# Side-chain swaps in a nanobody against a bacterial endonuclease

The target is a bacterial endonuclease: MFHVYILESLKDKSQYVGFTQNLDLRLNYHNNKKVKSTKSKTPWKIIYTEKFDTRIEARSKEKYLKSATGRKFRKNLFRNSGD

The starting nanobody, numbered sequentially along the chain: QVQLVETGGGLVQPGGSLRLSCTASGFTDDYYYLNWVRQAPGKGLEWLSSIFSSGSNTLYADSVKGRFTISRDNAKNTLYLQMNSLQPDDTAVYFCAKQSYNVGRGNYDYWGQGTQVTVSS

The two are predicted to dock like this:
């Protein structure tokens, strides 16, 4: 079981896209400043999750969400929750 | 059936402390946030704190950081908010709320009835 997730920073509302087999462990890694790319903007909250049976499917979705088209999708997904 | 029930509200003097409880039942999902949210008279909803479903990883709004502490009982199904150094502007109805699958800001699936906290001399 693989999880694609989106984090939102409470510091500046920036977003980070990743995937993992263990959401709880990975969220703790981010918020304990163990991840180089996210440590400067802790704390983070998960705002999206999606389950996949395979790593290939999860990686494909992660790549999509990181693309220009995927950024537009994320913006539309969260536009009414602007908080 | 999902239920959230807040207790522990009341009248307290400025500078005082109060501990809110939320009993929760009927959850079927593995990943969610439990949240404390308040609504002061004539104002909108204000998010205060979140705890991830594992019981670890807590988040606080700047307005309450250092004064309020969110926690869960290891016996499970009870969420707490310890509130210290209360001031009159903390007067509000306090809600316990659950965010489930596709955890987005402001997407609370289930709410308790709320408990009134009044800070007044």
């Amino acid at each position: 079981m693989f999880h694609v997730y989106i984090l939102e920073s409470l510091k500046d509302k920036s977003q980070y896209v990743g995937f993992t087999q263990n959401l709880d462990l990975r969220l703790n890694y981010h918020n304990n400043k163990k991840v180089k790319s996210t440590k400067s903007k802790t704390p983070w909250k998960i705002i999206y999750t999606e389950k996949f049976d395979t790593r290939i499917e999860a990686r494909s979705k992660e790549k999509y969400l990181k693309s220009a088209t995927g950024r537009k999708f994320r913006k539309n997904l969260f536009r009414n929750s602007g908080d | 059936q999902v239920q959230l029930v807040e207790t522990g509200g009341g009248l307290v003097q400025p500078g005082g402390s109060l501990r809110l409880s939320c009993t929760a039942s009927g959850f079927t999902d593995d990943y969610y946030y439990l949240n404390w949210v308040r609504q002061a008279p004539g104002k909108g909803l204000e998010w205060l704190s979140s705890i991830f479903s594992s019981g670890s990883n807590t988040l606080y709004a700047d307005s309450v950081k250092g004064r309020f502490t969110i926690s869960r009982d290891n016996a499970k199904n009870t969420l707490y908010l310890q509130m210290n150094s209360l001031q009159p502007d903390d007067t509000a109805v306090y809600f316990c709320a659950k965010q489930s699958y596709n955890v987005g800001r402001g997407n609370y699936d289930y709410w308790g009835q709320g408990t009134q906290v009044t800070v007044s001399s």

Every structure and outcome here is computed, and none comes from an experiment.

## 1. Y33F and Q99S

With Y33F in CDR1 and Q99S in CDR3, predicted affinity is lower, so the starting design remains the incumbent. F33 still lies against target I46 but lacks the hydroxyl that hydrogen-bonds to its backbone, and the short S99 gives up glutamine's bond to target K45. The pose shifts, loosening CDR2 around target D24. Those polar anchors probably help position the binder.

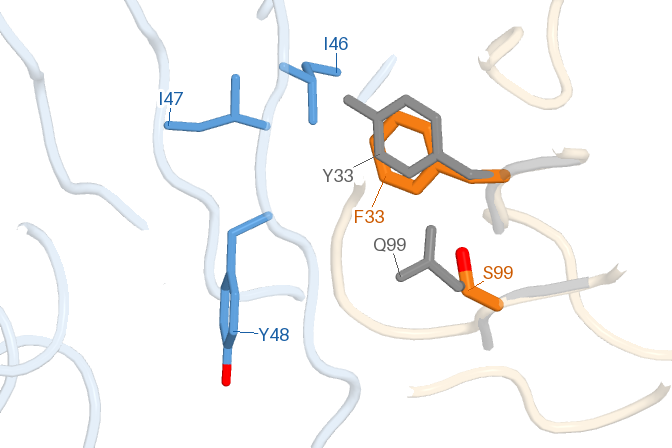
Y33F and Q99S near target I46, I47 and Y48, with old side chains gray, new ones orange and target residues blue. Dashes in these pictures mark polar contacts in a single prediction; the text counts only contacts that most of the models share.

## 2. F52R and S56Q

The CDR2 pair F52R and S56Q underperforms badly in silico. In the incumbent, F52 covers target D24, L27 and I46, while S56 hydrogen-bonds to target D24 and N28. The variant cannot be placed reliably, perhaps because arginine brings a charge to a partly hydrophobic patch.

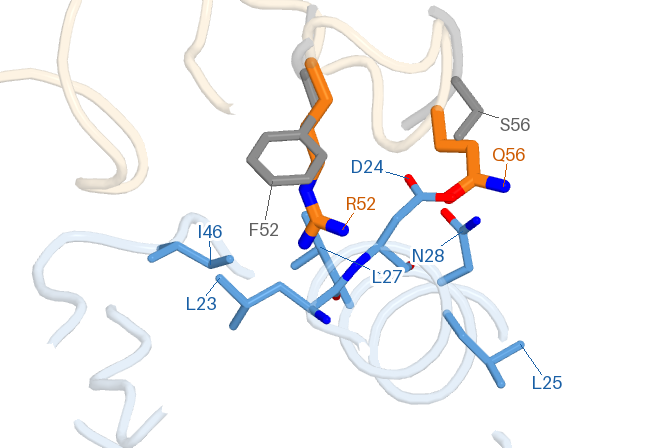
F52R and S56Q overlaid on the earlier pose, beside target D24, L27, N28 and I46.

## 3. F52M and R105Y

The calculation disfavors F52M with R105Y. M52 keeps target D24 but loses L27 and I46, suggesting that a flexible chain covers this surface less well than a ring. In CDR3, Y105 only grazes target S81, giving up arginine's salt bridge to target E8 along with its awkward proximity to K13.

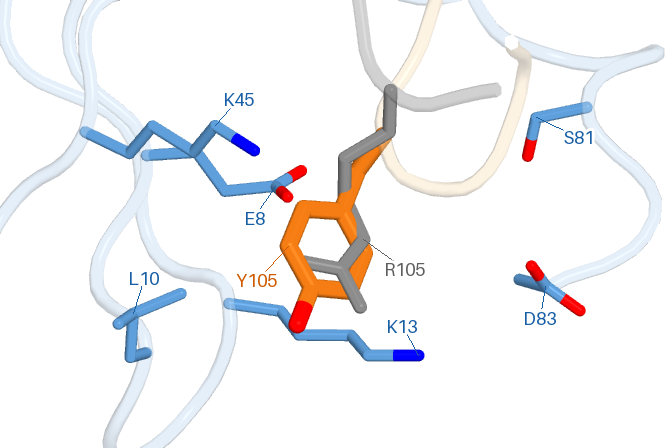
R105Y among target E8, K13 and S81.

## 4. N102L and R105F

Two hydrophobic swaps in CDR3, N102L and R105F, rank lower than the incumbent. They replace an asparagine resting on target Y48 and the arginine paired with target E8. No dependable pose emerges, so the contacts cannot say which matters more.

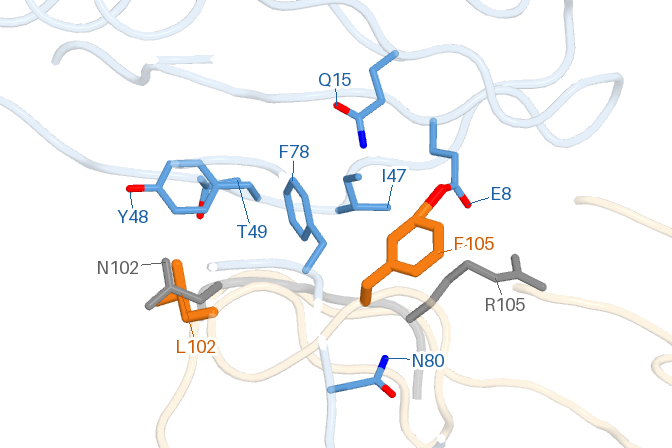
N102L and R105F with target E8, Y48 and F78.

## 5. L59I and Y101R

L59I with Y101R is predicted to be harmless but no improvement, and the incumbent stays. In CDR2, isoleucine meets the same target residues as leucine: L10, P43 and K45. R101 loses tyrosine's contact with target T49, which seems to count for little in this pose.

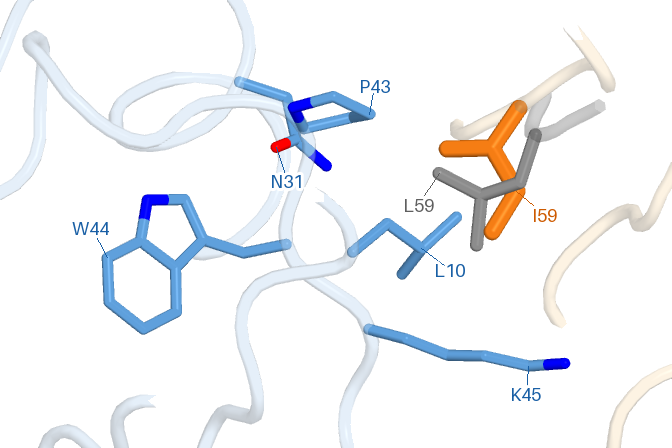
L59I beside target L10, P43 and K45.

## 6. N102L and V103L

Predicted affinity is much lower with N102L and V103L. The incumbent's N102 leans on target Y48, and its V103 just brushes target I47. The variant has no convincing docked position, so this part of CDR3 may tolerate extra hydrophobic bulk poorly.

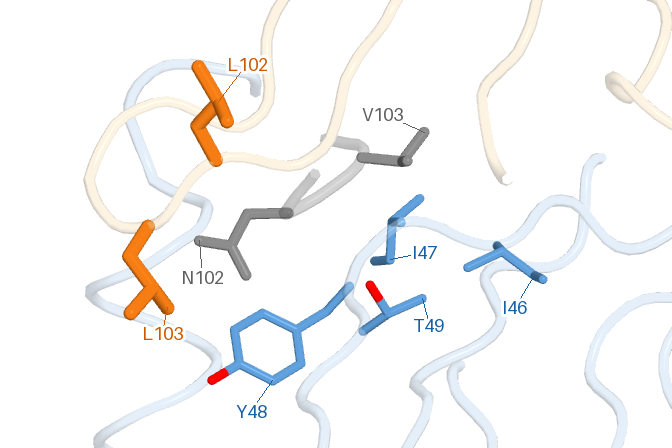
N102L and V103L overlaid on the earlier pose, near target I47 and Y48.

## 7. S56K and R105S

S56K with R105S outperforms the start in silico and becomes the incumbent. K56 forfeits serine's hydrogen bonds to target D24 and N28. S105 loses the salt bridge to target E8 but escapes the like charge of K13, sitting lightly by target I47, Y48, L77, F78 and S81. Elsewhere, binder Y31 gains contact with target D24, and binder F52 with target L23. Less repulsion and closer packing may outweigh the lost bonds, though neither swap can be credited alone.

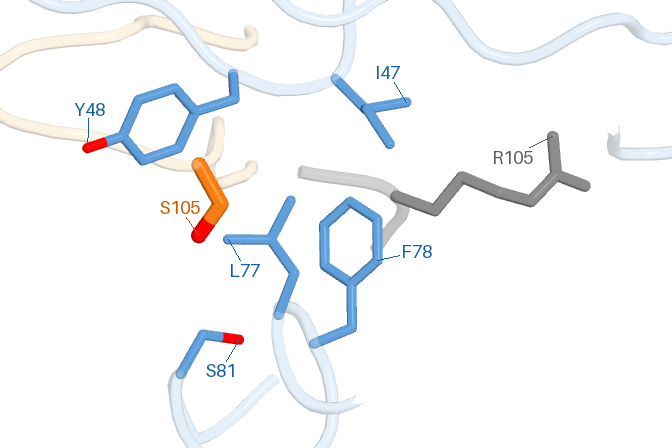
R105S near target I47, Y48, L77, F78 and S81.

## 8. L59E and S105L

L59E and S105L are strongly disfavored by the calculation. The complex becomes too uncertain to read, but glutamate would put a charge where binder L59 meets target L10, P43 and K45, plausibly a cost the lysine cannot repay. Leucine at binder position 105 may also fit poorly.

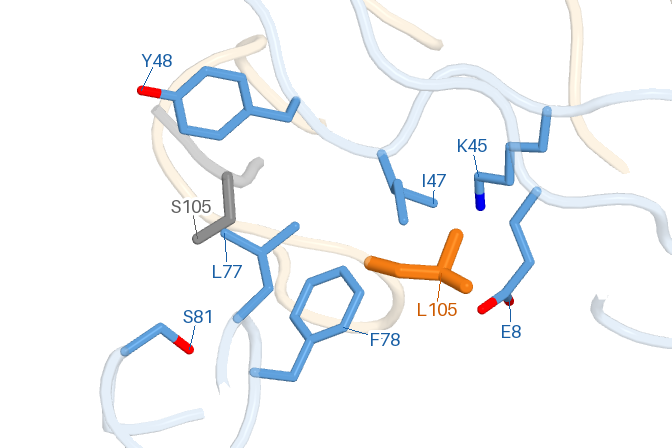
S105L overlaid on the earlier pose, near target I47, Y48, L77 and F78.

## 9. S53K and L59F

The variant carrying S53K and L59F ranks far lower. Binder S53 is at the edge of target D24, so lysine might seem complementary, yet no reliable pose results. Both swaps add bulk, and a ring may be too large for leucine's place against target L10 and P43.

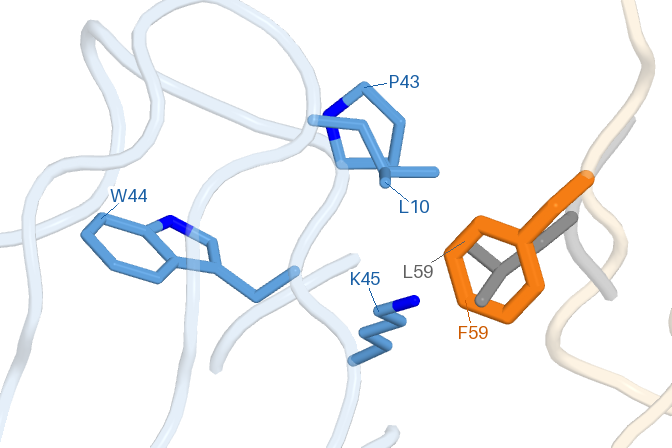
L59F with target L10, P43, W44 and K45.

## 10. Y31T and Y33R

In CDR1, Y31T with Y33R is predicted to be very harmful. The incumbent's Y31 lies across target H3, L23 and D24 and hydrogen-bonds to the L23 backbone. Its Y33 rests on target K45 and bonds to the I46 backbone. Neither replacement offers a ring tipped with a hydroxyl, which may be why the variant finds no clear placement.

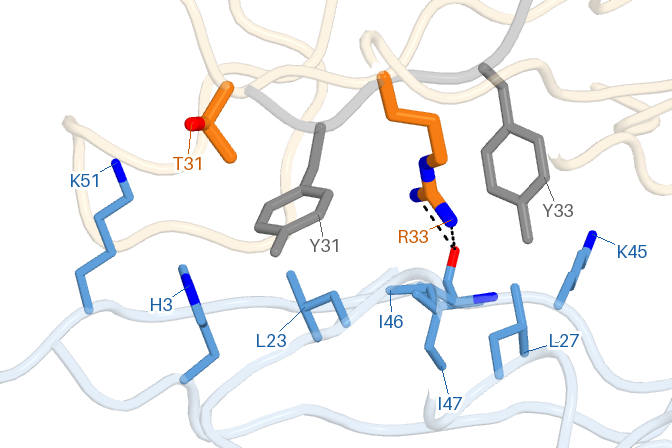
Y31T and Y33R near target H3, L23, K45 and I46.

## 11. S54G and K56S

Predicted affinity is higher with S54G and K56S, and both are carried forward. Binder position 54 now hydrogen-bonds to target D24 through its backbone instead of a side chain, while the restored S56 regains its bond to target N28. Glycine may let the CDR2 turn sit more comfortably against the helix, although the recovered bond could contribute too.

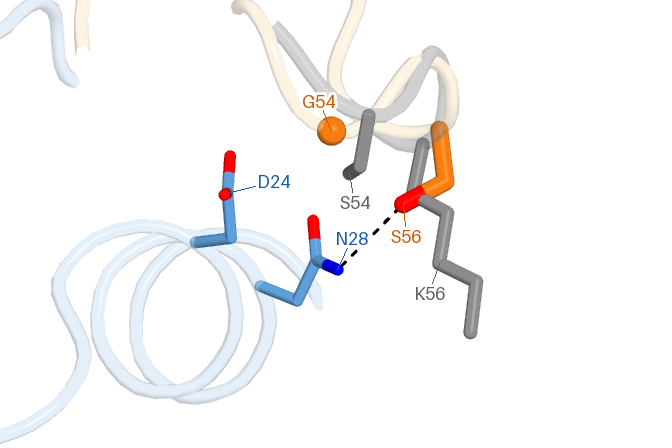
S54G and K56S facing target D24 and N28.

## 12. Y31K and Y101K

Y31K with Y101K underperforms by a wide margin in silico. By now binder Y101 does much more than at the start, lying along target I46 through T49 and hydrogen-bonding to the I46 backbone. Lysines probably cannot replace that broad surface or Y31's hold around target L23, and the variant's pose is unresolved.

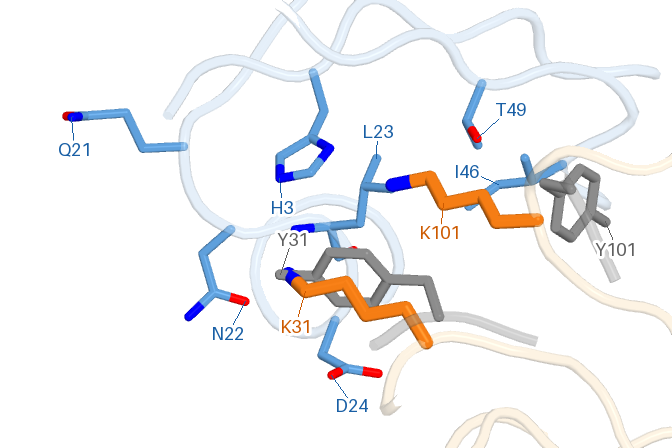
Y31K and Y101K overlaid on the earlier pose, with target H3, L23, I46 and T49.

## 13. N35S and G54P

The calculation heavily disfavors N35S with G54P. Binder N35 only skims target K45, whereas binder G54 makes the backbone bond to target D24. Proline has no amide hydrogen to donate and restricts the turn, making it the likelier culprit, though there is no trustworthy pose to check.

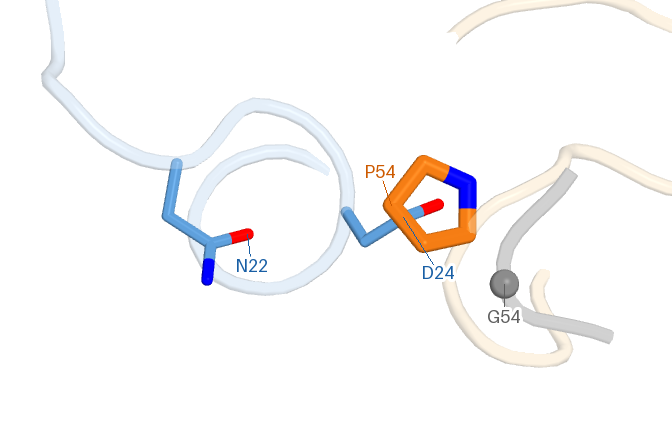
G54P overlaid on the earlier pose, beside target N22 and D24.

## 14. V103G and S105R

V103G with S105R ranks higher and takes over as incumbent. Binder V103 has no lasting target contact to lose, and G103 just reaches target Y48. Arginine returns in a different role: instead of lying between target E8 and K13, it hydrogen-bonds to the backbone of target L77 and rests on F78. A more flexible CDR3 may permit this arrangement, but the swaps are not tested separately.

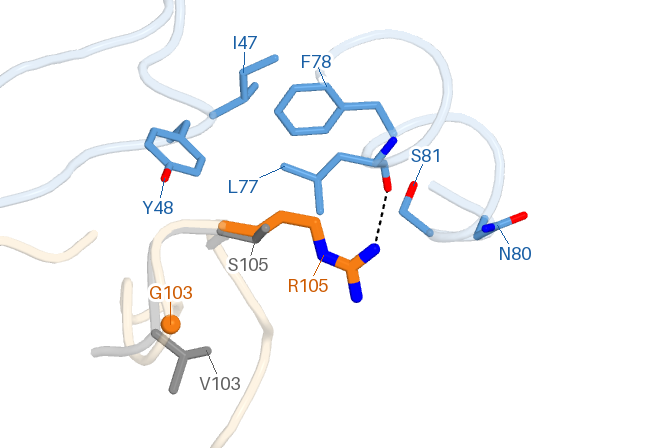
V103G and S105R with target Y48, L77 and F78.

## 15. Q99E and Y101V

Q99E and Y101V together lower the predicted affinity. E99 turns the hydrogen bond with target K45 into a salt bridge, but V101 loses target I47, Y48 and the bond to the I46 backbone. The loop rearranges: binder V101 and G103 pair with the backbone of target T49 in place of G104, and binder R105 leaves target L77 and F78. The new charge pair apparently does not cover these losses.

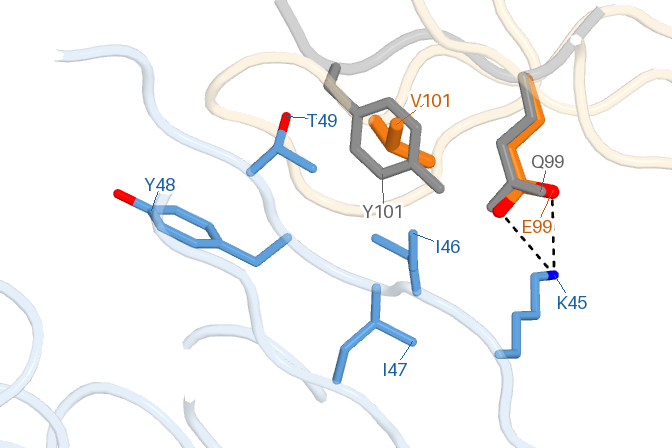
Q99E and Y101V along target K45 through T49.

## 16. Y31F and S56P

Combining Y31F with S56P is predicted to be harmful. F31 keeps target H3 and L23 but loses D24 and the bond to the L23 backbone, while P56 cannot supply serine's bond to target N28. Each swap removes a hydroxyl that is in use, and either could explain the drop.

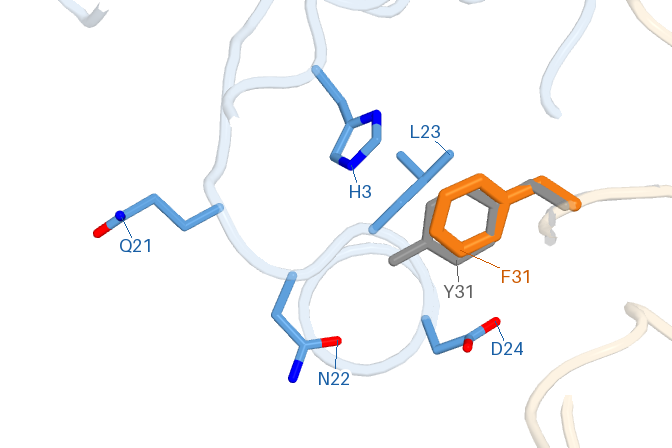
Y31F beside target H3, L23 and D24.

## 17. Y33F and G54S

Y33F with G54S underperforms the incumbent in silico. F33 stays against target K45 and I46 without the bond to the I46 backbone, and S54 again engages target D24 through its side chain. Binder Y31 also loses its bond to target L23. New bonds from binder N35, S50 and Y108 to target K45 do not rescue the variant, hinting that bonds to the target's backbone are worth more here.

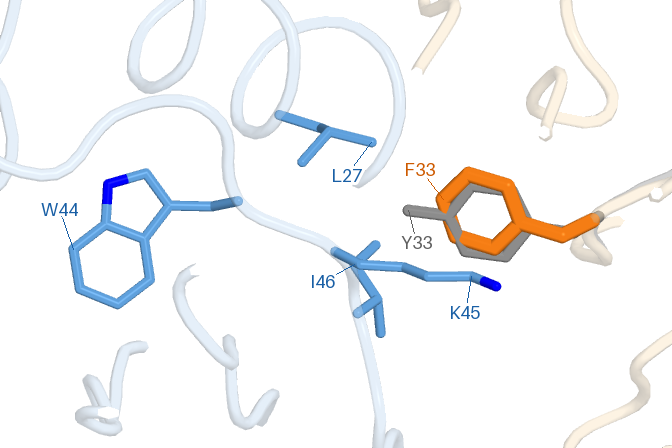
Y33F near target L27, W44, K45 and I46.

## 18. S56K and G104K

S56K with G104K ranks far below the incumbent. Binder positions 56 and 57 both lose their hydrogen bonds to target N28. K104 abandons glycine's backbone pairing with target T49, and binder R105 loses its bond to target L77. Since S56K appears in the favored variant 7, suspicion falls mainly on G104K, whose side chain may prevent a close approach to the strand.

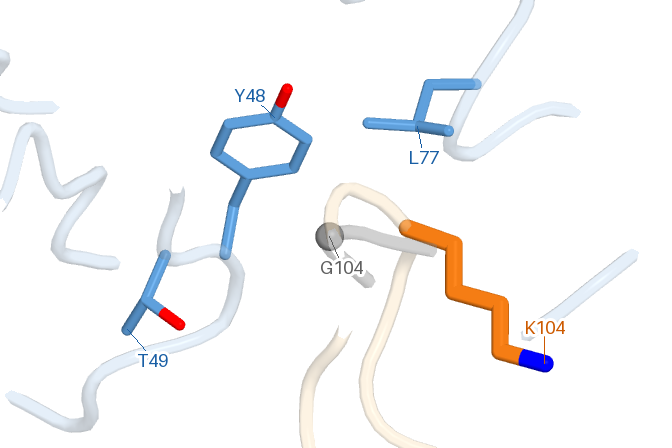
G104K with target Y48, T49 and L77.

## 19. N35M and S50R

Predicted affinity falls steeply with N35M and S50R. Both original binder residues lie at the fringe of target K45, and the variant yields no credible pose. Longer side chains may crowd that lysine, and arginine would also bring a like charge toward it.

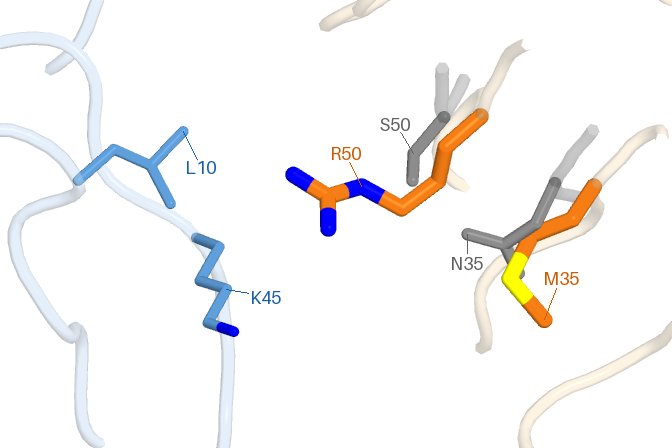
N35M and S50R near target L10 and K45.

## What this target wants from a binder

The best design overall is variant 14: QVQLVETGGGLVQPGGSLRLSCTASGFTDDYYYLNWVRQAPGKGLEWLSSIFSGGSNTLYADSVKGRFTISRDNAKNTLYLQMNSLQPDDTAVYFCAKQSYNGGRGNYDYWGQGTQVTVSS

It ranks far above the start in the calculation, yet differs only by S54G and V103G, because positions 56 and 105 return to their original residues.

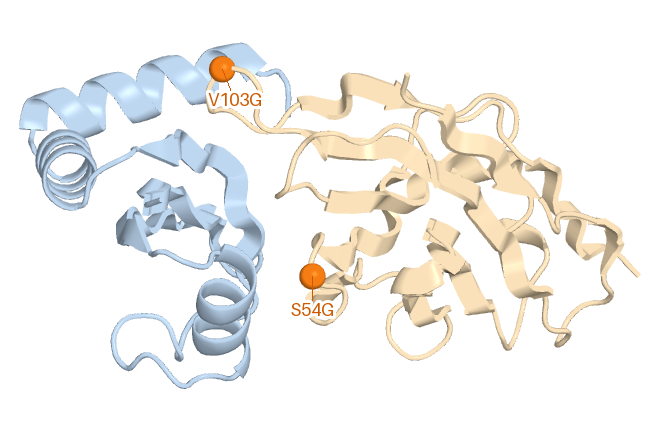
The final complex, with the target pale blue, the binder pale orange and the changed positions, S54G and V103G, as orange spheres.

The predictions favor an aromatic core spanning the target's L23–N31 helix and K45–T49 strand. Binder Y31, Y33 and Y101 each combine ring packing with a hydrogen bond to the target's backbone, while F52 bridges helix and strand. Around them, the preference is for neutral polar groups: binder S56 and N57 at target N28 and N31, and binder Q99 at target K45. Binder position 59 suits leucine or isoleucine against target L10 and P43.

The calculations also favor glycines at binder positions 54, 103 and 104, apparently letting the loop backbones reach target D24 and pair with the strand at T49 and, through binder G106, at I47. In that setting, binder R105 fits against target L77 and F78. Because the swaps come in pairs, individual blame is tentative, but the predictions argue against removing the tyrosine hydroxyls in CDR1, replacing the core rings with charges, adding bulk or proline to these turns, and crowding target K45.